A largely helical protein surface that mixes acidic, basic and nonpolar side chains poses an awkward chemical problem. Covering its nonpolar groups is favorable, but any charge buried along with them gives up water and needs a partner in return. The target here, a DUF1902 domain-containing protein from Gammaproteobacteria, presented such a surface to an antibody Fv.

Target sequence: MKKTFNLDHPKIKVPRVVDSVKHEIRKFLKKERKKPLPSDTKYWGFDCRCGQSEEAAAVVELPLLMETIDDLVANNVMTIYVEITAKAVKVEDSPR

Starting design: VH: QVQLKESGPGLVAPSQSLSITCTVSGFSLTSLYDHWVRQPPGKGLEWLGIILGEGLIFYDSALMSRLSISKDNSKSQVFLKMNSLQSTDTAMYYCASEVKTLGKMHVYWGQGTLVTVSA VL: DVLMTQTPLSLPVSLGDQASISCRSSQINEFFGFNRRLEWYLQKPGQSPKLLIYKASIRESGVPDRFSGSGSGTDFTLKISGVEAEDLGVYYCFQHFHSPRTFGGGTQLEIK

This is the structural model for those sequences.
């Protein structure tokens, strides 16, 4: 997923727009986790980036992504870029 | 006012399973981030896991093979299940609710429930 | 996992003293400004923990202004100006800038 969300909606309040963004992300993650694993793969991992634009996005750990969206909204950021890339995590592989 | 109360088994035999229920009142469970935390007697706080308002679940990495967190929004209940209990799992178990509001953070804790794992 | 090292482990004080509690993380907090994800909790004897400070420096509603938090990167500090009897207990820092979320080991604030 590489998507920019506009939270400034003329008829829908920001908290409801944020809820729909989070729901879309959750559905994407569920869909990707159901994909067949490649050989030598333990599970699907996800690399995330999030920020006010693609250029300004920072690396964010998946378990912290939703909280990061909340922090951006709390600081009046109304355009949120989310990037989620599935990666095959290999058996007993330790990142370096 | 958000109020939480844990209900657990008290005494459990080793190798058995633990189930704890957190009943949340005063706020919608779909708007809360709900944490489980434990504290062995005389020791520090240990974070166990979280269930987000939208239903995503994350666990402590050391315990994730033994833990299960779930919720029932219609009953305003959050559940903790832990398998393969040992004496080192003896602790006070807390649920805590984090309220997500713009610009502010509030965290409400239950009173805790003691679980003793004894032969 | 991020290790949160609190110092001192025990801090004896006289009432009215200033107290300072340090929390150091084993990994850098990349979230500066509005997204510093570091809390301070107080657990009084026989009670559940209570939130004092969030985002490293913001007091929760009803927390007296004698409590102040500061820090960034790997080093965070809680200061208490003019310690009162109700301030006694164990203070925990809690990080959620790396997964899994982790508590510090605690600092016991007690009377000399």
């Amino acid at each position: 997923m590489k998507k920019t969300f506009n939270l400034d909606h003329p008829k829908i309040k920001v908290p409801r727009v944020v809820d729909s963004v989070k729901h879309e992300i959750r559905k994407f993650l569920k869909k990707e986790r159901k994909k067949p694993l490649p050989s030598d793969t333990k599970y699907w991992g996800f690399d995330c980036r999030c920020g006010q634009s693609e250029e300004a996005a920072a690396v964010v750990e998946l378990p912290l992504l939703m909280e990061t969206i909340d922090d951006l909204v709390a600081n009046n950021v109304m355009t949120i870029y989310v990037e989620i890339t599935a990666k095959a995590v290999k058996v007993e592989d330790s990142p370096r | 006012q958000v109020q939480l109360k844990e209900s657990g088994p008290g005494l459990v035999a080793p190798s058995q399973s633990l189930s704890i229920t957190c009943t949340v009142s005063g706020f919608s469970l779909t708007s809360l981030y709900d944490h489980w935390v434990r504290q062995p007697p005389g020791k520090g706080l240990e974070w166990l896991g979280i269930i987000l308002g939208e239903g995503l679940i994350f666990y402590d990495s050391a315990l994730m093979s033994r833990l299960s967190i779930s919720k029932d929004n219609s009953k305003s209940q959050v559940f903790l299940k832990m398998n393969s209990l040992q004496s080192t799992d003896t602790a006070m178990y807390y649920c805590a609710s984090e309220v997500k509001t713009l610009g502010k953070m509030h965290v409400y804790w239950g009173q805790g429930t003691l679980v003793t794992v004894s032969a | 996992d991020v290790l949160m090292t609190q110092t001192p482990l025990s801090l004896p004080v006289s009432l009215g003293d200033q107290a300072s509690i340090s929390c150091r993380s084993s990994q850098i907090n990349e979230f500066f400004g509005f997204n510093r994800r570091l809390e301070w909790y107080l657990q009084k004897p026989g009670q559940s923990p209570k939130l004092l400070i969030y985002k490293a420096s913001i007091r929760e509603s009803g927390v007296p202004d004698r409590f102040s938090g500061s820090g960034s990167g790997t080093d965070f500090t809680l200061k208490i100006s003019g310690v009162e009897a109700e301030d006694l207990g164990v203070y925990y820092c809690f990080q959620h800038f790396h997964s899994p979320r982790t508590f510090g080991g605690g600092t016991q604030l007690e009377i000399k």

All structures and effects described here are a model's predictions, plausible but never verified by measurement. Binder residues are marked heavy or light and numbered sequentially along each chain, with no antibody numbering scheme. Each mutant was compared with the working design, meaning the best design up to that point. At first this was the starting antibody, which could not be placed on the target with confidence.

On a quick pass through the predictions, heavy F58M with light N35R seemed to hurt binding. The first replacement exchanged an aromatic ring in CDR-H2 for a flexible chain, and the second added a positive charge to CDR-L1. Neither design had a reliable pose, so no contact could explain the result, and the pair was dropped.

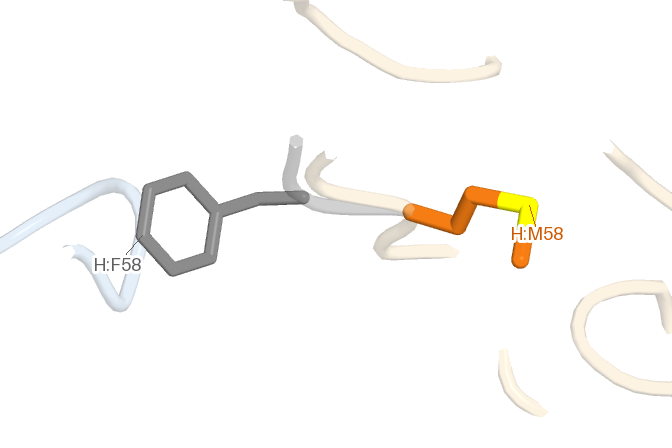
Heavy F58M is shown with the old side chain in gray and the new one in orange, with no target residue (blue in the close-ups) near enough to be drawn. In every panel, a dashed line is a polar contact in that particular model; the description keeps to bonds found in a majority of the models.

From what the model said, light H96Q likely diminished binding. Glutamine kept some capacity for hydrogen bonding at this CDR-L3 position but gave up the imidazole ring. Because the replacement came alone, it suggested that histidine offered something an amide could not, although the pose was too uncertain to show what. The histidine stayed.

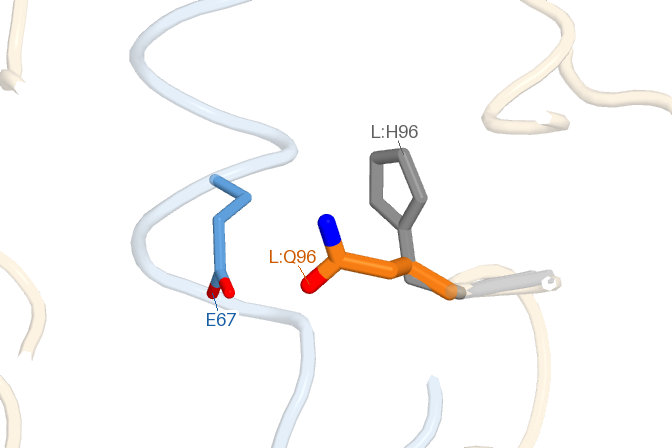
Light H96Q is shown with the target's Glu67.

The modelled interaction between the target and the mutant bearing heavy L56I and light F34W suffered. A branch point moved closer to the backbone in CDR-H2, while a ring grew larger in CDR-L1. With no dependable placement before or after, the loss could not be traced to either change, and neither was kept.

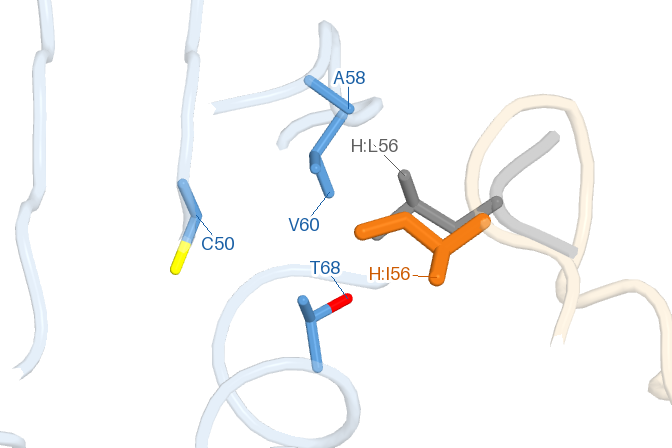
Heavy L56I is shown with the target's Cys50, Ala58, Val60 and Thr68.

For heavy F58I with light F34Y, predicted affinity was lower than that of the working design. The heavy position traded its ring for a branched aliphatic group, and the light position gained a hydroxyl. The antibody still lacked a credible pose, leaving the cause unknown and the starting sequence in place.

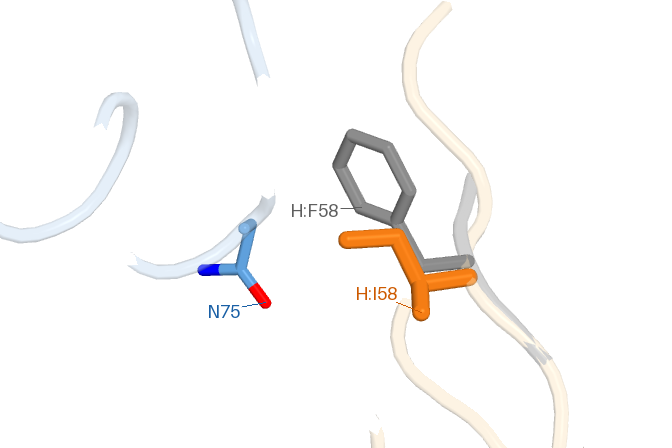
Heavy F58I is shown with the target's Asn75.

Introduced into the binder, heavy L102V and light E30R left the computed affinity about the same. They shortened a nonpolar side chain in CDR-H3 and reversed a charge in CDR-L1, without settling the pose. Both might have been harmless, or their effects might have cancelled. They were not carried forward.

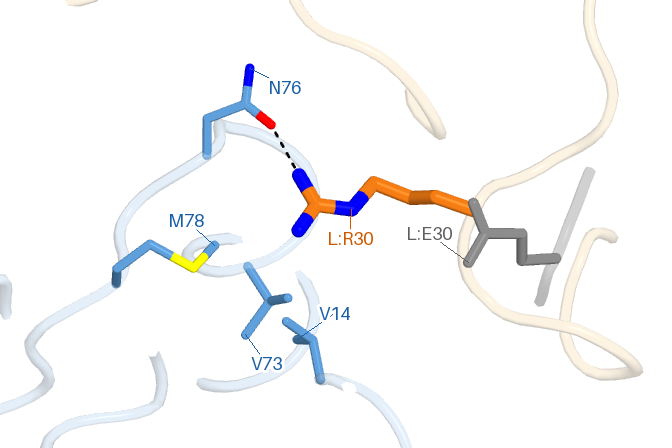
Light E30R is shown with the target's Val14, Val73, Asn76 and Met78.

Carrying heavy L56P/F58M, the antibody was predicted to be a weaker binder than the working design. Proline restricts the backbone and removes an amide hydrogen, so it may have disturbed CDR-H2, but the loss of the nearby ring could equally have mattered. There were no trustworthy contacts to decide the question, and the mutant was set aside.

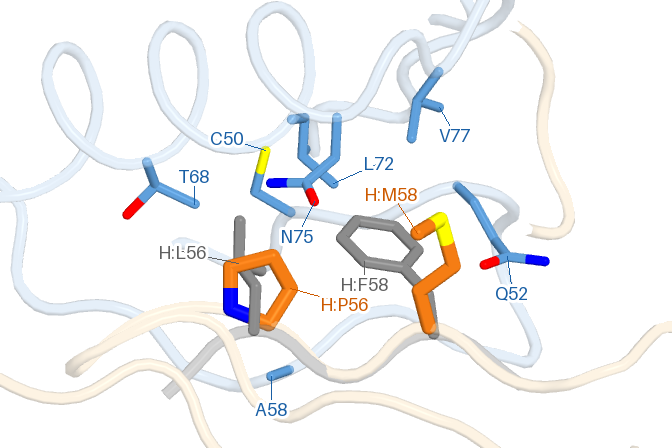
Heavy L56P/F58M is shown with target residues including Cys50, Ala58, Thr68 and Leu72.

A first look at heavy F58Y suggested that it helped binding in the model. Where the phenylalanine design had no settled orientation, the tyrosine rested against the target's Pro63. Aromatic faces pair well with proline rings, and a hydroxyl lets the edge of the ring sit comfortably in water. That may explain the preference, since no hydrogen bond from the hydroxyl was evident. This mutant became the working design.

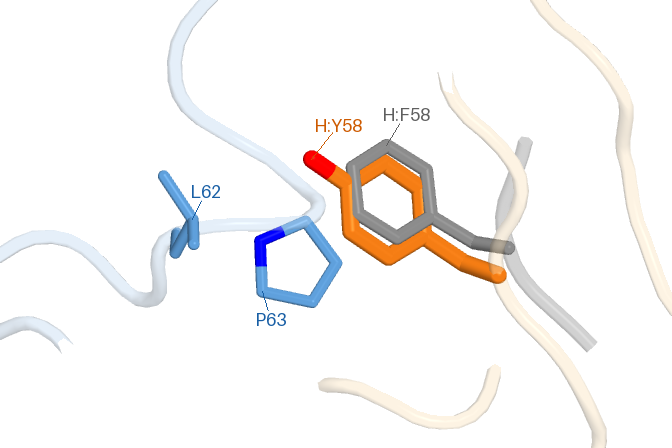
Heavy F58Y is shown with the target's Leu62 and Pro63.

According to the model, heavy L102P with light G33L likely enhanced binding. Heavy Leu102 had grazed the target's Pro15 and Val73, whereas the proline just reached its Ala74. Light Gly33 had lacked a lasting contact, and the leucine brushed the target's Cys50.

These local contacts were slight, but the whole pose shifted. Heavy Glu54 formed a salt bridge with the target's Lys22, heavy Leu56 settled against target Met66, and heavy Lys100 paired with target Asp71. Adding proline and removing glycine both narrow the shapes a loop can adopt, which may have favored the new arrangement. Neither replacement could be credited alone, and both were kept.

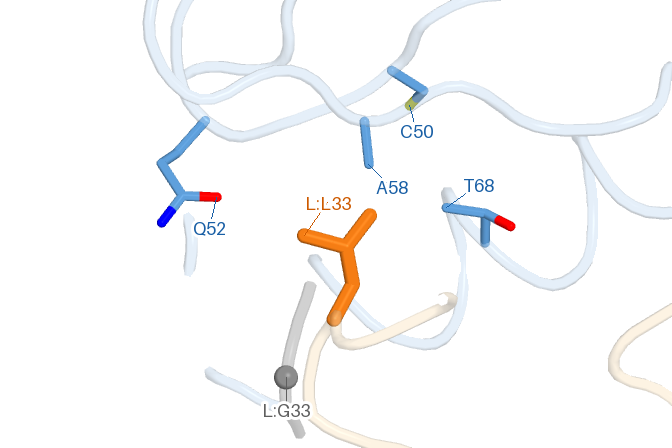
Light G33L is shown with the target's Cys50, Gln52, Ala58 and Thr68.

With heavy E54Y and light F31V, the predicted interaction with the target suffered badly. Heavy Glu54 had bridged to the target's Lys22 while lying against its Arg26 and Met66, and light Phe31 had covered its Val60 and Thr68. The mutant no longer had a reliable pose. Removing a complementary charge, shrinking a packing surface or both could have been responsible, and the working design was retained.

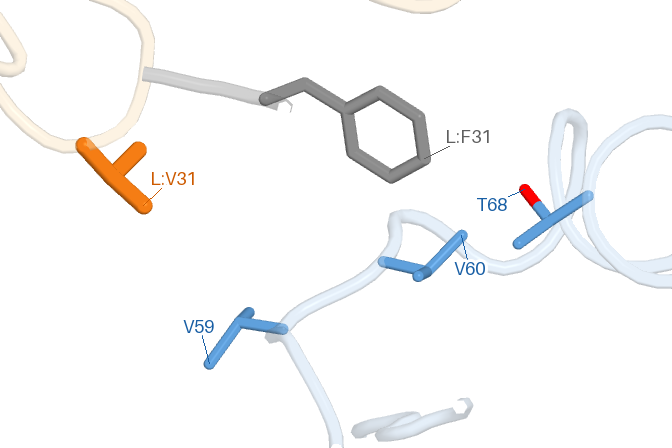
Light F31V is shown with the target's Val59, Val60 and Thr68.

For heavy G53K/I57A, computed affinity was higher than that of the working design. Heavy Gly53 had made no persistent contact, but the lysine reached from CDR-H2 to form a salt bridge with the target's Asp70. Heavy position 57 had no steady partner as either isoleucine or alanine. The new charge pair was the visible explanation, although an indirect effect of the alanine on the loop could not be excluded. Both replacements went forward.

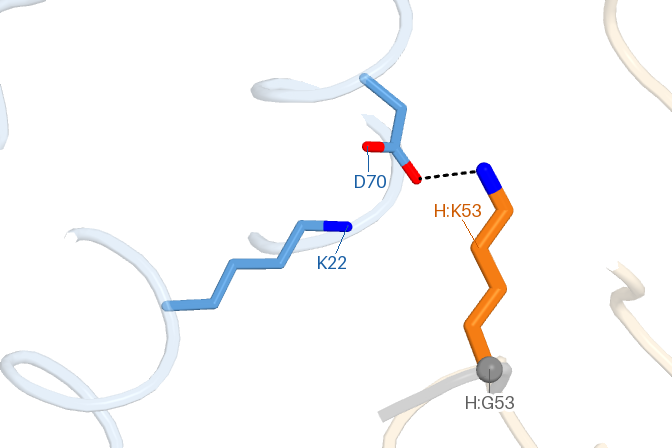
Heavy G53K is shown with the target's Lys22 and Asp70.

Placed in this background, heavy L52E improved the predicted affinity. The leucine had lain against the target's Met66, whereas the glutamate formed a salt bridge with its Arg26. Heavy Tyr33 in CDR-H1 now packed against that methionine and gained hydrogen bonds to the backbone of target Met66 and Glu67.

The rearrangement had a price: salt bridges were lost between heavy Lys53 and target Asp70, heavy Glu54 and target Lys22, and heavy Lys100 and target Glu67. A carboxylate matches the flat guanidinium group of arginine well, and that pairing, together with the closer fit of the tyrosine, apparently outweighed bridges made by flexible lysines. The placement of a charge pair can matter more than the sheer number of them. The replacement joined the working design.

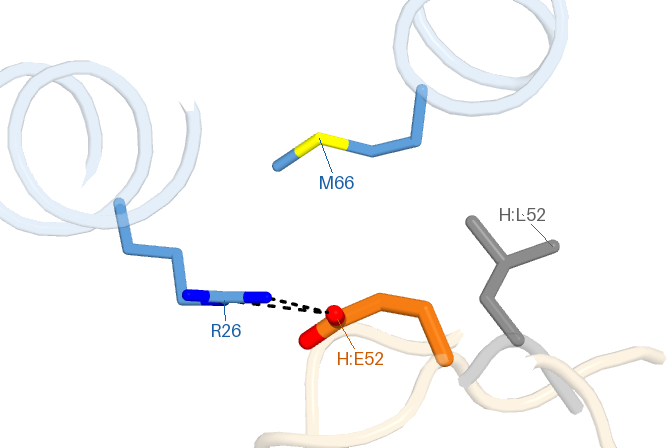
Heavy L52E is shown with the target's Arg26 and Met66.

Carrying heavy E54D/K100Y, the antibody was expected to bind far more weakly than the working design. Heavy Glu54 had rested on the target's Arg26, and the shorter aspartate kept that contact while adding a salt bridge to it. Heavy Glu52 also gained packing against target Met66. Neither lysine nor tyrosine at heavy position 100 held a steady contact. The contacts therefore did not explain the large loss, a reminder that a new salt bridge guarantees nothing. The pair was discarded.

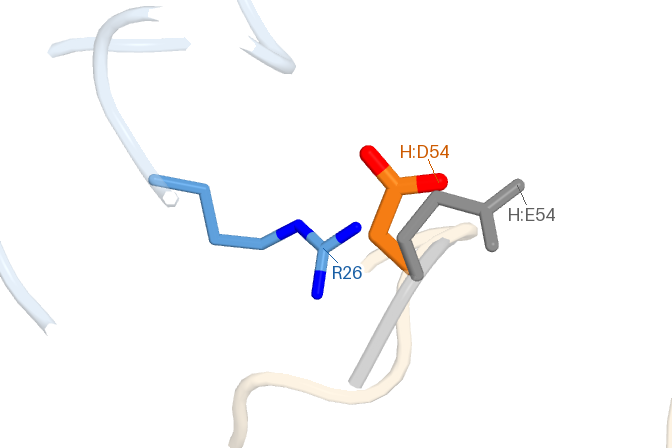
Heavy E54D is shown with the target's Arg26.

On a quick reading of the model, heavy E52R seemed to hurt binding severely. The glutamate had paired with the target's Arg26, and with arginine in its place the complex lost its well-defined pose. Repulsion between like charges was the natural inference, perhaps aggravated by the longer side chain. It fitted the order seen at this position, with negative glutamate ahead of neutral leucine and positive arginine faring poorly. The glutamate stayed.

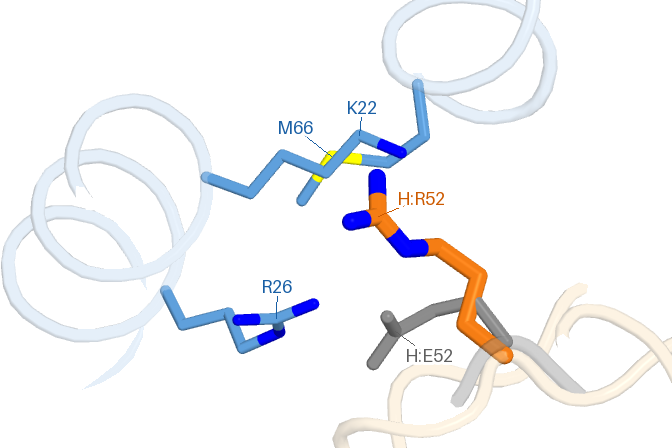
Heavy E52R is shown with the target's Lys22, Arg26 and Met66.

By the model's account, heavy K100Y with light H96T likely diminished binding by a wide margin. Heavy Lys100 had no stable partner, and the tyrosine only skimmed the target's Glu67. Light His96 had hydrogen-bonded to that glutamate, whereas the shorter threonine merely brushed target Leu64. Light Arg37 lost its hydrogen bond to target Thr68, although light Lys55 gained a salt bridge with target Asp71.

The missing hydrogen bonds offered a plausible cause, consistent with the earlier setback for light H96Q. However, heavy K100Y had now appeared in both this mutant and another that fared very poorly, without being tested alone. Neither replacement was adopted.

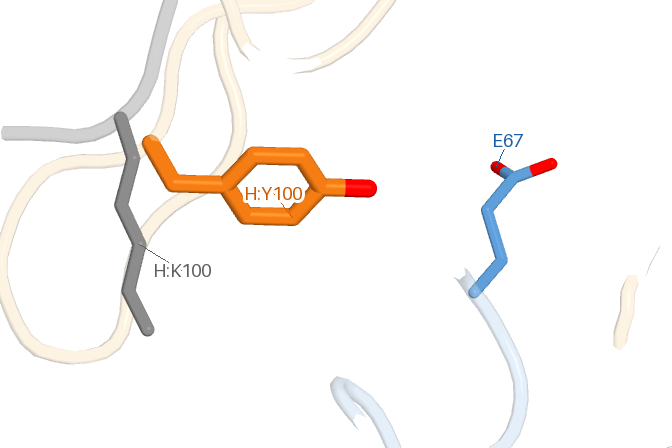
Heavy K100Y is shown with the target's Glu67.

The computed interaction between the target and the heavy L56E mutant suffered. The leucine had leaned on the target's Arg26, while the glutamate made only glancing contact with its Arg33. Heavy Glu52 lost its bridge to target Arg26 and moved against target Met66, and heavy Tyr33 lost its packing and backbone hydrogen bond with that methionine. Heavy Lys53 regained target Asp70 but also approached the like charge of target Lys22. The leucine may have held the arginine in position for its salt bridge, a job that another acid could not do, and it was retained.

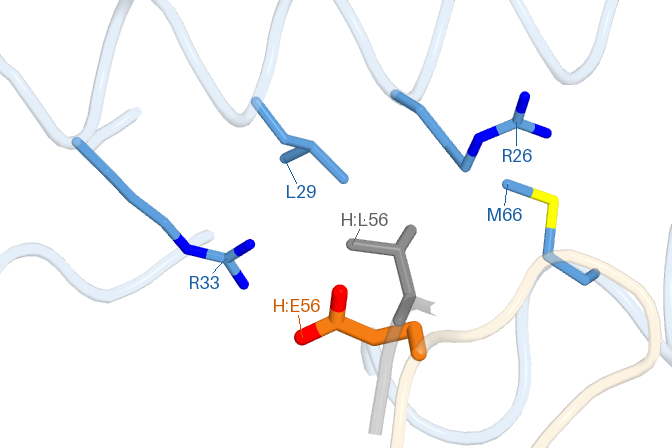
Heavy L56E is shown with the target's Arg26, Leu29, Arg33 and Met66.

For light F34L, predicted affinity was far lower than that of the working design. The phenylalanine had made no sustained contact with the target, and the leucine only grazed target Thr68 and Asp71, so direct contacts did not account for the drop. The ring may have supported the shape of CDR-L1. The earlier mutants with tryptophan or tyrosine here were compatible with a specific need for phenylalanine, though each carried another change. The replacement was rejected.

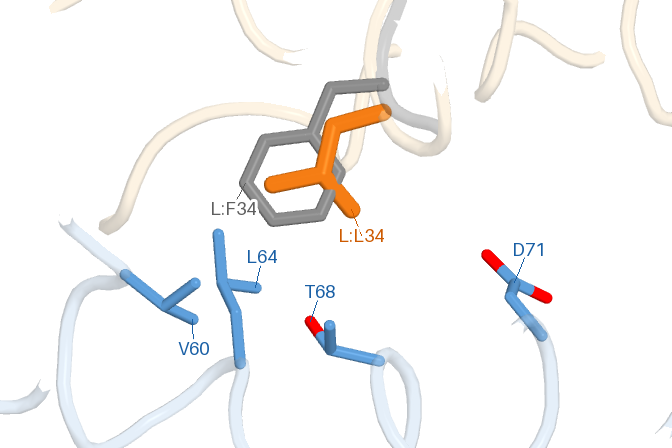
Light F34L is shown with the target's Val60, Leu64, Thr68 and Asp71.

The best design overall thus carried heavy L52E/G53K/I57A/F58Y/L102P and light G33L. It was predicted to bind far better than the starting antibody, and its interface was modelled with confidence.

Final design: VH: QVQLKESGPGLVAPSQSLSITCTVSGFSLTSLYDHWVRQPPGKGLEWLGIIEKEGLAYYDSALMSRLSISKDNSKSQVFLKMNSLQSTDTAMYYCASEVKTPGKMHVYWGQGTLVTVSA VL: DVLMTQTPLSLPVSLGDQASISCRSSQINEFFLFNRRLEWYLQKPGQSPKLLIYKASIRESGVPDRFSGSGSGTDFTLKISGVEAEDLGVYYCFQHFHSPRTFGGGTQLEIK

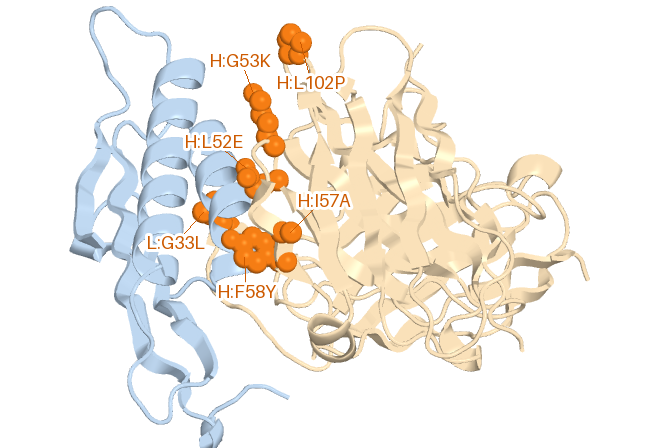
The whole final complex is shown with the target in pale blue, the binder in pale orange and the side chains that differ from the start as orange spheres.

Taken together, the predictions favored a binder that met each charged region of this target with the opposite charge and covered the nonpolar surface between them. At the target's Arg26, that meant glutamate at heavy position 52, supported by packing from heavy Glu54 and Leu56. Tyrosines suited the neighboring helical surface. Heavy Tyr58 covered target Leu62 and Pro63, while heavy Tyr33 lay against target Met66 and Glu67, hydrogen-bonding to their backbone and to target Asp70.

The acidic region was best served by basic side chains and hydrogen-bond donors. Light Arg37 bridged to target Asp71 and bonded to target Thr68 and the backbone of target Glu67. Light Arg101 and His96 engaged that same glutamate, although the like charge of heavy Glu98 remained close to it, untested. Light His98 and the backbone of light Ser99 bonded to target Glu61. Nonpolar packing came from light Phe31 on target Ala58 and light Leu33 on target Leu72.

The predictions argued against a positive charge at heavy position 52, an acid at heavy position 56, glutamine in place of light His96 and leucine in place of light Phe34. On the less direct evidence of paired replacements, they also favored leaving heavy Glu54, heavy Lys100 and light Phe31 alone. Even a side chain with no steady contact to the target could not be assumed free to change.